# An antibody Fv against a lipoyl-binding domain-containing protein

We began with an antibody Fv lying across the strands and loops of a lipoyl-binding domain-containing protein from Bacillaceae. Every structure and outcome here was predicted by computer, and none was measured in an assay.

The target: MTKLELITQEWMSQEIVTSPLYGTIEEVLIGTNQRVDEWEPLFIIKNLNGTFQQITVGISGILSKLNVSKNDQITPGFVMAHIIPDK

The starting design: VH: QVQLVQSGGGLVQPGGSLRVSCAASGFTLSYREMDWVRQAPGKGFEWVGRSEYESGSYTTEYAASVRGRFTISRHTSEDLLYLELNTVKTEDTAVYFCARGLSSKRGDELTPGNLNIWGQGTMVTVSS VL: DIQMTQSPSSVSASVGDRVIITCRASQGISNFLAWYQQKPGRAPRLLIYDASKLKSGVPSRFSGRGSGTEFTLTINSLQPEDFATYYCQQYDSDPLTFGGGTKVEIK

Structure prediction before any mutation:
Amino acid sequence: MTKLELITQEWMSQEIVTSPLYGTIEEVLIGTNQRVDEWEPLFIIKNLNGTFQQITVGISGILSKLNVSKNDQITPGFVMAHIIPDK
Amino acid sequence: QVQLVQSGGGLVQPGGSLRVSCAASGFTLSYREMDWVRQAPGKGFEWVGRSEYESGSYTTEYAASVRGRFTISRHTSEDLLYLELNTVKTEDTAVYFCARGLSSKRGDELTPGNLNIWGQGTMVTVSS
Amino acid sequence: DIQMTQSPSSVSASVGDRVIITCRASQGISNFLAWYQQKPGRAPRLLIYDASKLKSGVPSRFSGRGSGTEFTLTINSLQPEDFATYYCQQYDSDPLTFGGGTKVEIK
Repeated sequence: MTKLELITQEWMSQEIVTSPLYGTIEEVLIGTNQRVDEWEPLFIIKNLNGTFQQITVGISGILSKLNVSKNDQITPGFVMAHIIPDK
Repeated sequence: QVQLVQSGGGLVQPGGSLRVSCAASGFTLSYREMDWVRQAPGKGFEWVGRSEYESGSYTTEYAASVRGRFTISRHTSEDLLYLELNTVKTEDTAVYFCARGLSSKRGDELTPGNLNIWGQGTMVTVSS
Repeated sequence: DIQMTQSPSSVSASVGDRVIITCRASQGISNFLAWYQQKPGRAPRLLIYDASKLKSGVPSRFSGRGSGTEFTLTINSLQPEDFATYYCQQYDSDPLTFGGGTKVEIK
């Protein structure tokens, strides 16, 4: 299975999940205030060439803000979500 | 909260067929790794098989003991996972669990990992 | 297939005791090992993944160590709710395989 690892960025005591690529949100697999486990799939992205990739992160915590919905177009650097990480 | 709710099961004669079901609640089943694992009465666990999303489609893998007899399928719009047991044998008697898998990092790749959420189990008894 | 050997098969211990359970793999599995707790009539609960990482919500008295072929689960200061059977499981390669289990009984 091909899965895309995202490296989160710290912003004001939260981790920010940004898009690494151009594409369309095919599916949102996580909701606001839900627990995120390490390597849990958060999004499915349809790339411009029509291929699908999972977006995962290597942290655990609570998803505090969700900025995307299914069918949204995304570009590199777009902030898709915020996670309050576990200590 | 996130959970897996199982149904189906029961008594079946050797050579018969049975379907067990697993429903996702609080999350969507779509695109997630799902595994089936069984536990014979008073014994440990045996992995049965996996369904996962790979390169634009769902693929399945089976333990050798059940390959060709069992089928894993999904009704993704309903958040349902199925295990169809065909040509059953007495050694198939067990509690069957569905589980959601969580990836593990292997170098630059993510591969199937631990089973982090389990259904409550469904008993299948194969008896004459 | 990777064979997982657990020891001991059972242990009797008192509340407050330190319990150590070992798991050996028939070949190297790096850190791709999980520990589960199962109480009678219930589904397993994930405790430890990647050999040493504590699943969220699991008490810190549980810890895991090891890599390669030798792994341990330690329960520091055993509590009454820790009476259960514990299983290791490798996910280095298919088929996924489990240890035979260790039953922890409270004296």

Numbering is sequential along each chain rather than by an antibody scheme. Binder residues carry VH or VL, and unprefixed residues are the target's.

The Fv sat over an acidic loop made of D37, E38, W39 and E40. CDR-H3 met this loop and reached K3 and E5, CDR-H1 lay against L29, and VL touched R35, D37 and E38. Each mutant was built on and compared with the template, meaning the best design so far.

## CDR-H3 and its neighbours around the acidic loop

The first mutant was VH T28S/L110H. VH T28 rested on L29, and VH L110 lay against K3 and W39. Predicted affinity was far lower, and the complex could not be modelled with confidence. Losing nonpolar contact at either site may have been responsible.

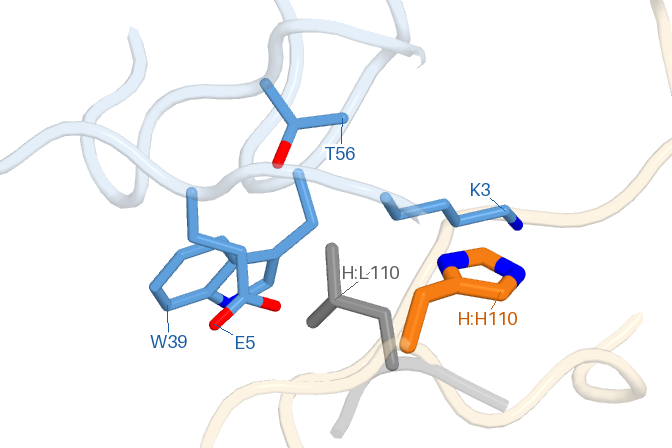
VH L110H is shown with K3, E5, W39 and T56, with the old side chain in gray, the new one in orange and target residues in blue. In every panel, a dashed line is a polar contact in that particular model; the discussion ignores those that don't recur across predictions.

VH R100K changed an arginine that formed a salt bridge with E40. Predicted affinity stayed about the same. Lysine kept the bridge, suggesting that either positive side chain could serve, although VL S56 lost its packing against R35. The template stayed as it was.

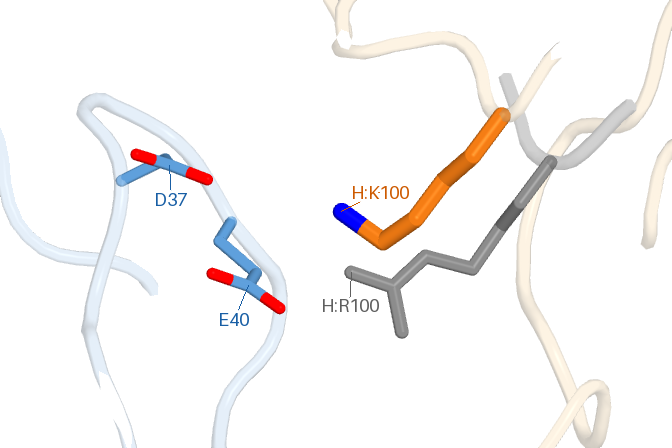
VH R100K is shown with D37 and E40.

Next came VH E52D/Y53F with VL K53N. VH E52 had no steady contact, VH Y53 grazed M1, and VL K53 formed a salt bridge with E38. This mutant was expected to be a weaker binder and had no reliable placement. Removing the charge opposite E38 was a plausible cause, though it was not tested alone.

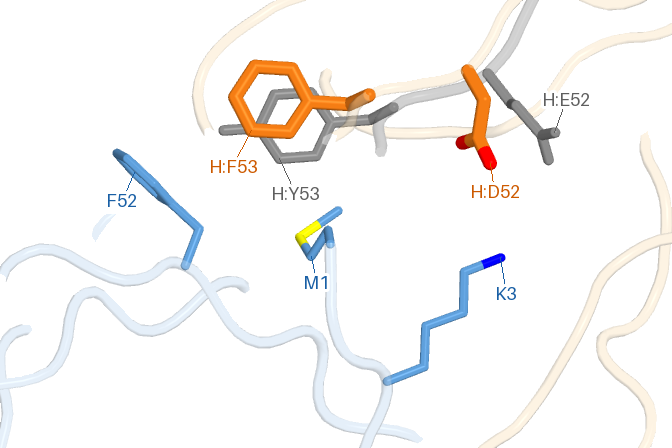
VH E52D/Y53F is shown with M1, K3 and F52.

VH S103F replaced a serine that hydrogen-bonded to K3. Predicted affinity hardly moved. The phenylalanine leaned on K3 instead, perhaps making up for the lost bond.

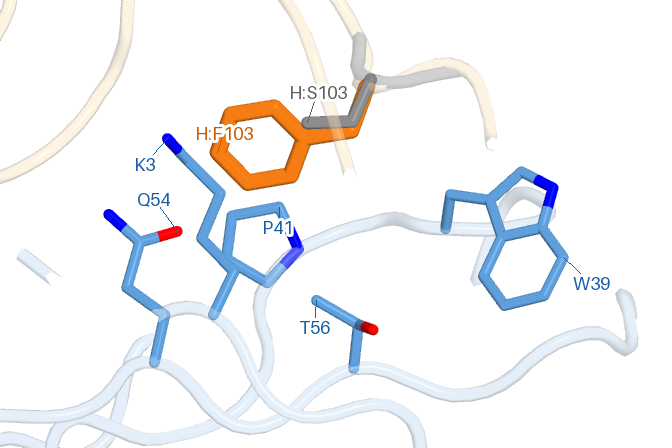
VH S103F is shown with K3, W39, P41, Q54 and T56.

VH S103P took away the same hydrogen bond to K3. Again, predicted affinity was essentially unchanged. Proline settled against P41, so this position seemed able to trade a polar contact for packing. Neither substitution was kept.

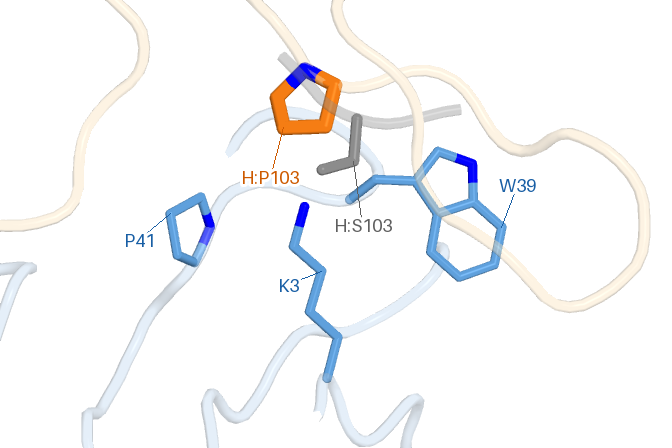
VH S103P is shown with K3, W39 and P41.

VH Y31K/R32Q altered CDR-H1. VH Y31 covered E27, L29 and I44, while VH R32 hydrogen-bonded to the L29 backbone and paired with E40. Predicted affinity was lower, and the binding geometry was uncertain. Lysine probably replaced the ring's broad surface poorly, and glutamine could not supply a salt bridge, but either loss might have sufficed.

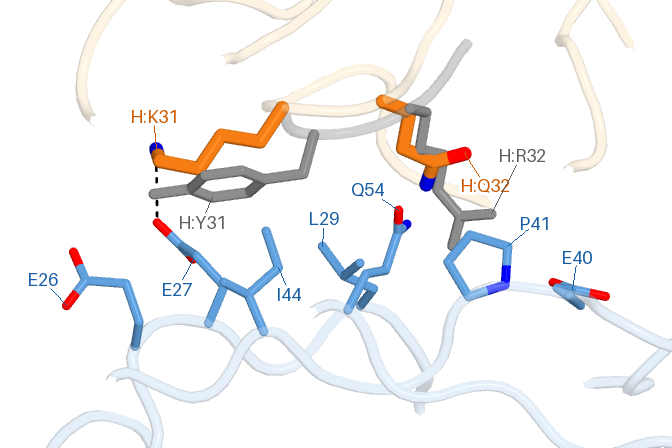
VH Y31K/R32Q is shown with target residues including E27, L29, E40 and I44.

In VH L102Q/S104G, the original leucine lay against D37 and E40, and the serine only brushed W39. The result was expected to be a weaker binder, with no dependable model of its contacts. Lost leucine packing or a floppier, glycine-containing loop could have explained it.

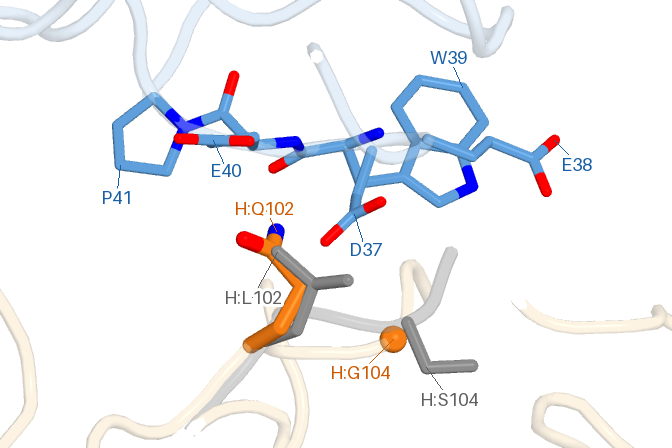
VH L102Q/S104G is shown with the target loop from D37 to P41.

VH L110Q/T111V changed the leucine on K3 and W39, along with a threonine that had no steady contact. Predicted affinity fell sharply, and no convincing complex emerged. Two mutants with a polar residue at VH position 110 had now fared badly. That hinted at a need for nonpolar surface beside W39, although each carried a second mutation.

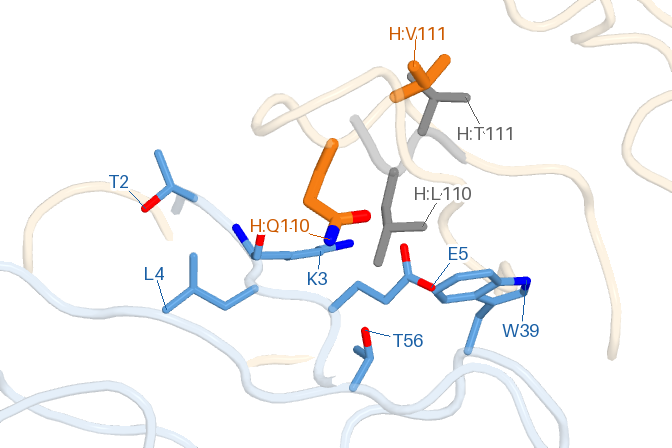
VH L110Q/T111V is shown with target residues including K3, E5 and W39.

VH R100S put serine in place of the arginine paired with E40. This single mutation gave a far lower predicted affinity and left the Fv without a trustworthy placement. Since lysine had been tolerated, the likely requirement was a positive charge on a side chain long enough to reach E40.

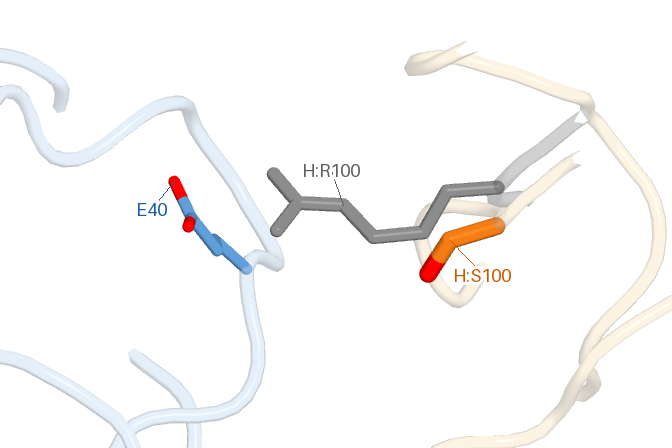
VH R100S is shown with E40.

## CDR-L2 beside R35 and D37

Still on the starting template, VH R100K was combined with VL K55Q/S56H. VH R100 paired with E40, VL K55 paired with D37, and VL S56 both hydrogen-bonded to R35 and lay against it. The mutant was expected to be a stronger binder and became the template.

VH K100 kept the bridge, and VL H56 kept both kinds of contact with R35. VL Q55 only skimmed D37, and the VH G26 backbone lost its hydrogen bond to Q34. Because VH R100K alone had been neutral, the VL mutations probably contributed, but the contacts did not explain the gain.

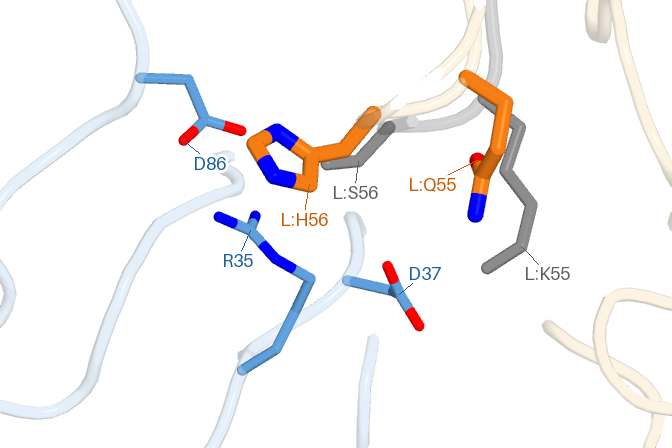
VL K55Q/S56H is shown with R35, D37 and D86.

## The VH loops and the K3–W39 patch

VH E33Y/L110F changed a glutamate with no steady target contact and the leucine on K3 and W39. Predicted affinity was far higher, and both mutations entered the template.

VH F110 lay on the same two residues, while VH Y33 still had no steady partner. Elsewhere, VH G26 regained its bond to Q34, VH Y31 hydrogen-bonded to E27, and VH R32 bonded to the P41 backbone. A nonpolar ring may have suited the tryptophan and the hydrocarbon stem of K3, and VH Y33 may have helped position CDR-H1. Their shares could not be separated.

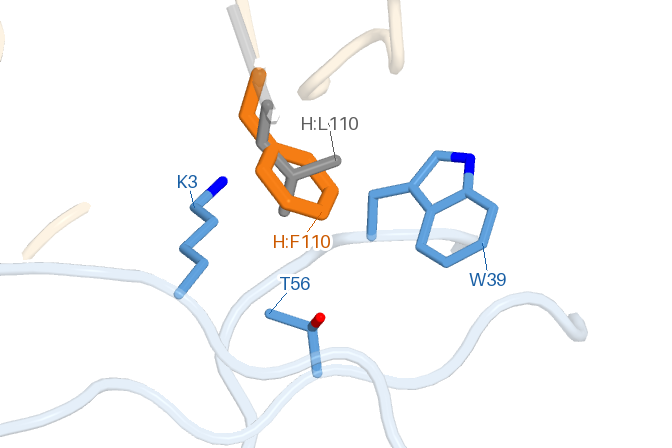
VH L110F is shown with K3, W39 and T56.

VH N114S altered a CDR-H3 residue that made no lasting contact with the target. Predicted affinity rose, and the mutation was carried forward. Serine made no lasting contact either. VL D50 was no longer close to the like-charged E38, while VH K100 lost a bridge it had been making to D37. An indirect adjustment that eased repulsion was possible, but the cause remained unclear.

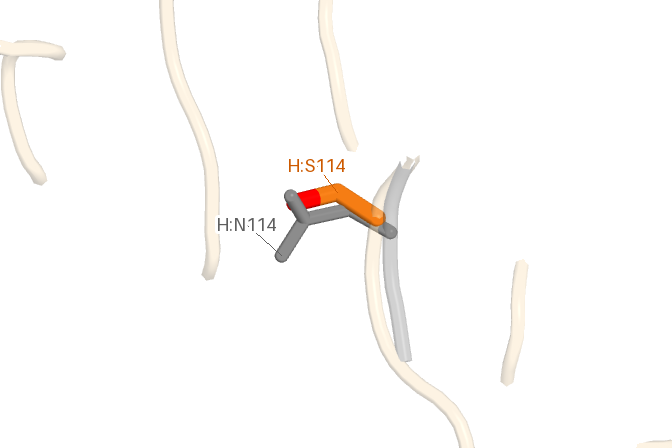
VH N114S is shown with no target residue close enough to draw.

## Around M1, E5 and the acidic loop

VH Y53W/K100A came with VL D50W. In the template, VH Y53 rested on M1, VH K100 paired with E40, and VL D50 grazed W39. This mutant was expected to be a weaker binder.

VH W53 stayed on M1, and VL W50 covered E38 and W39, but VH A100 had no steady contact. CDR-H1 gained some packing while losing hydrogen bonds to Q34, L29 and P41. As with serine at VH position 100, the missing charge was the likeliest cause, though the tryptophans could have contributed.

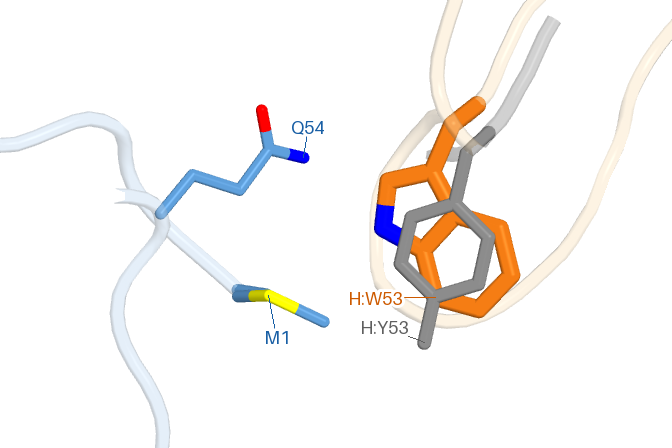
VH Y53W is shown with M1 and Q54.

VL Y49R replaced a framework tyrosine that lay against E38 and hydrogen-bonded to it. There was little difference in predicted affinity, and the tyrosine was retained. Arginine formed a salt bridge with E38, apparently an even exchange for the old contacts.

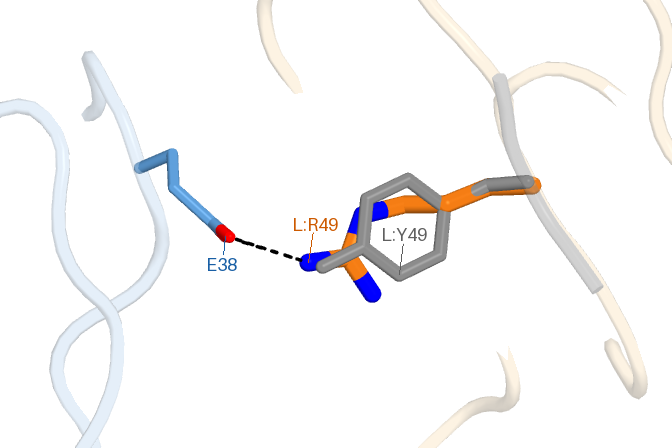
VL Y49R is shown with E38.

VH K105P changed a lysine that paired with E5 and leaned on W39. Predicted affinity dropped. Proline still touched W39, but the E5 bridge was gone, VL D50 was again near E38, and VH G26 lost its bond to Q34. The missing charge probably mattered, and proline may also have reshaped the loop.

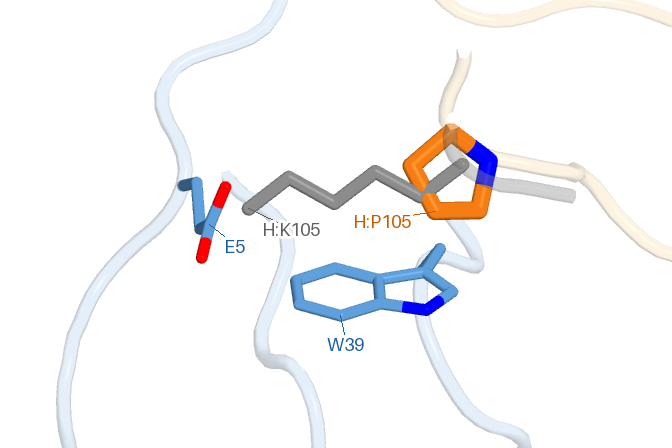
VH K105P is shown with E5 and W39.

## CDR-H1 and the L29 patch

VH T28S/S30P/Y31E changed residues gathered around L29. VH T28 rested on it and VH S30 brushed it, while VH Y31 covered M1, E27, L29 and I44 and hydrogen-bonded to E27. The mutant was expected to be a far weaker binder, and its placement was unreliable. Glutamate would have removed the ring and brought negative charge near E27, though the other mutations may also have disturbed the loop.

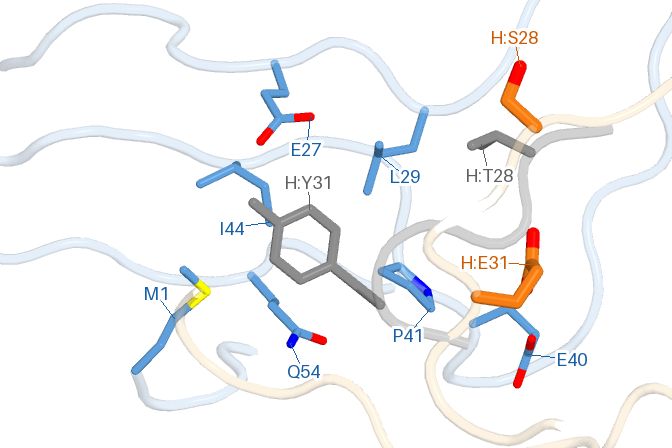
VH T28S/Y31E, laid onto the template's pose, is shown with target residues including M1, E27, L29 and I44.

VH Y31F/L102P/S103T changed that same tyrosine, the leucine on D37 and E40, and a serine that now hydrogen-bonded to K3, E40 and the W39 backbone. Predicted affinity was lower.

VH F31 lost E27 but reached Q54, VH P102 lost D37, and VH T103 kept most of its contacts except the bond to the W39 backbone. VH K100 regained its bridge to D37, but VH R32 lost its bond to P41, and VL K53 lost its bridge to E38. Several small losses may have added up.

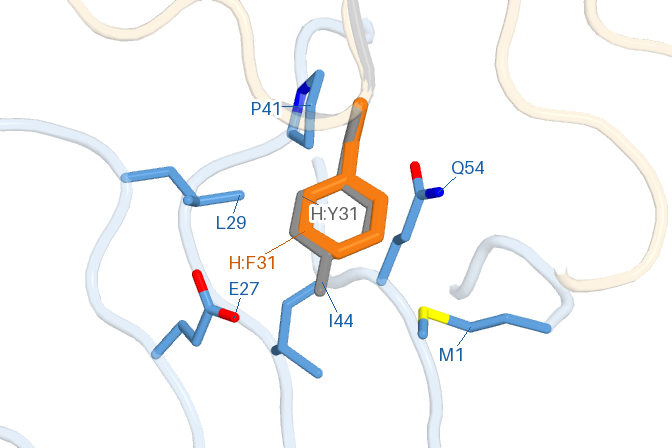
VH Y31F is shown with M1, E27, L29, P41, I44 and Q54.

## The whole interface

The best design was the template that emerged with VH N114S, carrying VH E33Y/R100K/L110F/N114S and VL K55Q/S56H. Its interface was modelled confidently, and its predicted affinity was far higher than that of the starting design.

Its sequence: VH: QVQLVQSGGGLVQPGGSLRVSCAASGFTLSYRYMDWVRQAPGKGFEWVGRSEYESGSYTTEYAASVRGRFTISRHTSEDLLYLELNTVKTEDTAVYFCAKGLSSKRGDEFTPGSLNIWGQGTMVTVSS VL: DIQMTQSPSSVSASVGDRVIITCRASQGISNFLAWYQQKPGRAPRLLIYDASKLQHGVPSRFSGRGSGTEFTLTINSLQPEDFATYYCQQYDSDPLTFGGGTKVEIK

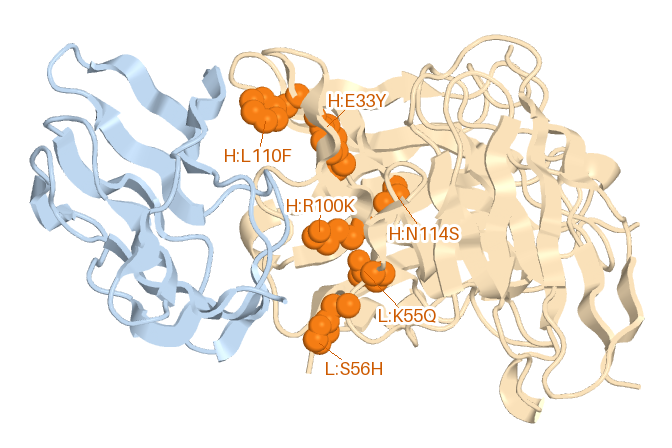
The final complex is shown with the target in pale blue, the binder in pale orange and side chains that differ from the start as orange spheres.

So what did this target want? The predictions favored positive charges facing its acidic residues: lysine or arginine at VH position 100 for E40, lysine at VH position 105 for E5 and, less certainly, VH R32 for E40 and VL K53 for E38. They also favored broad packing surfaces, with VH F110 on K3 and W39, VH L102 on the acidic loop, and VH Y31 on L29 and I44 with its hydroxyl available to E27. Those packing preferences, like VL H56 beside R35, rested on mutants with several changes.

VH position 103 and VL position 49 tolerated replacements that still touched the target. The predictions argued against uncharged residues at VH positions 100 and 105, polar residues at VH positions 102 and 110, and a charged side chain in place of the VH Y31 ring.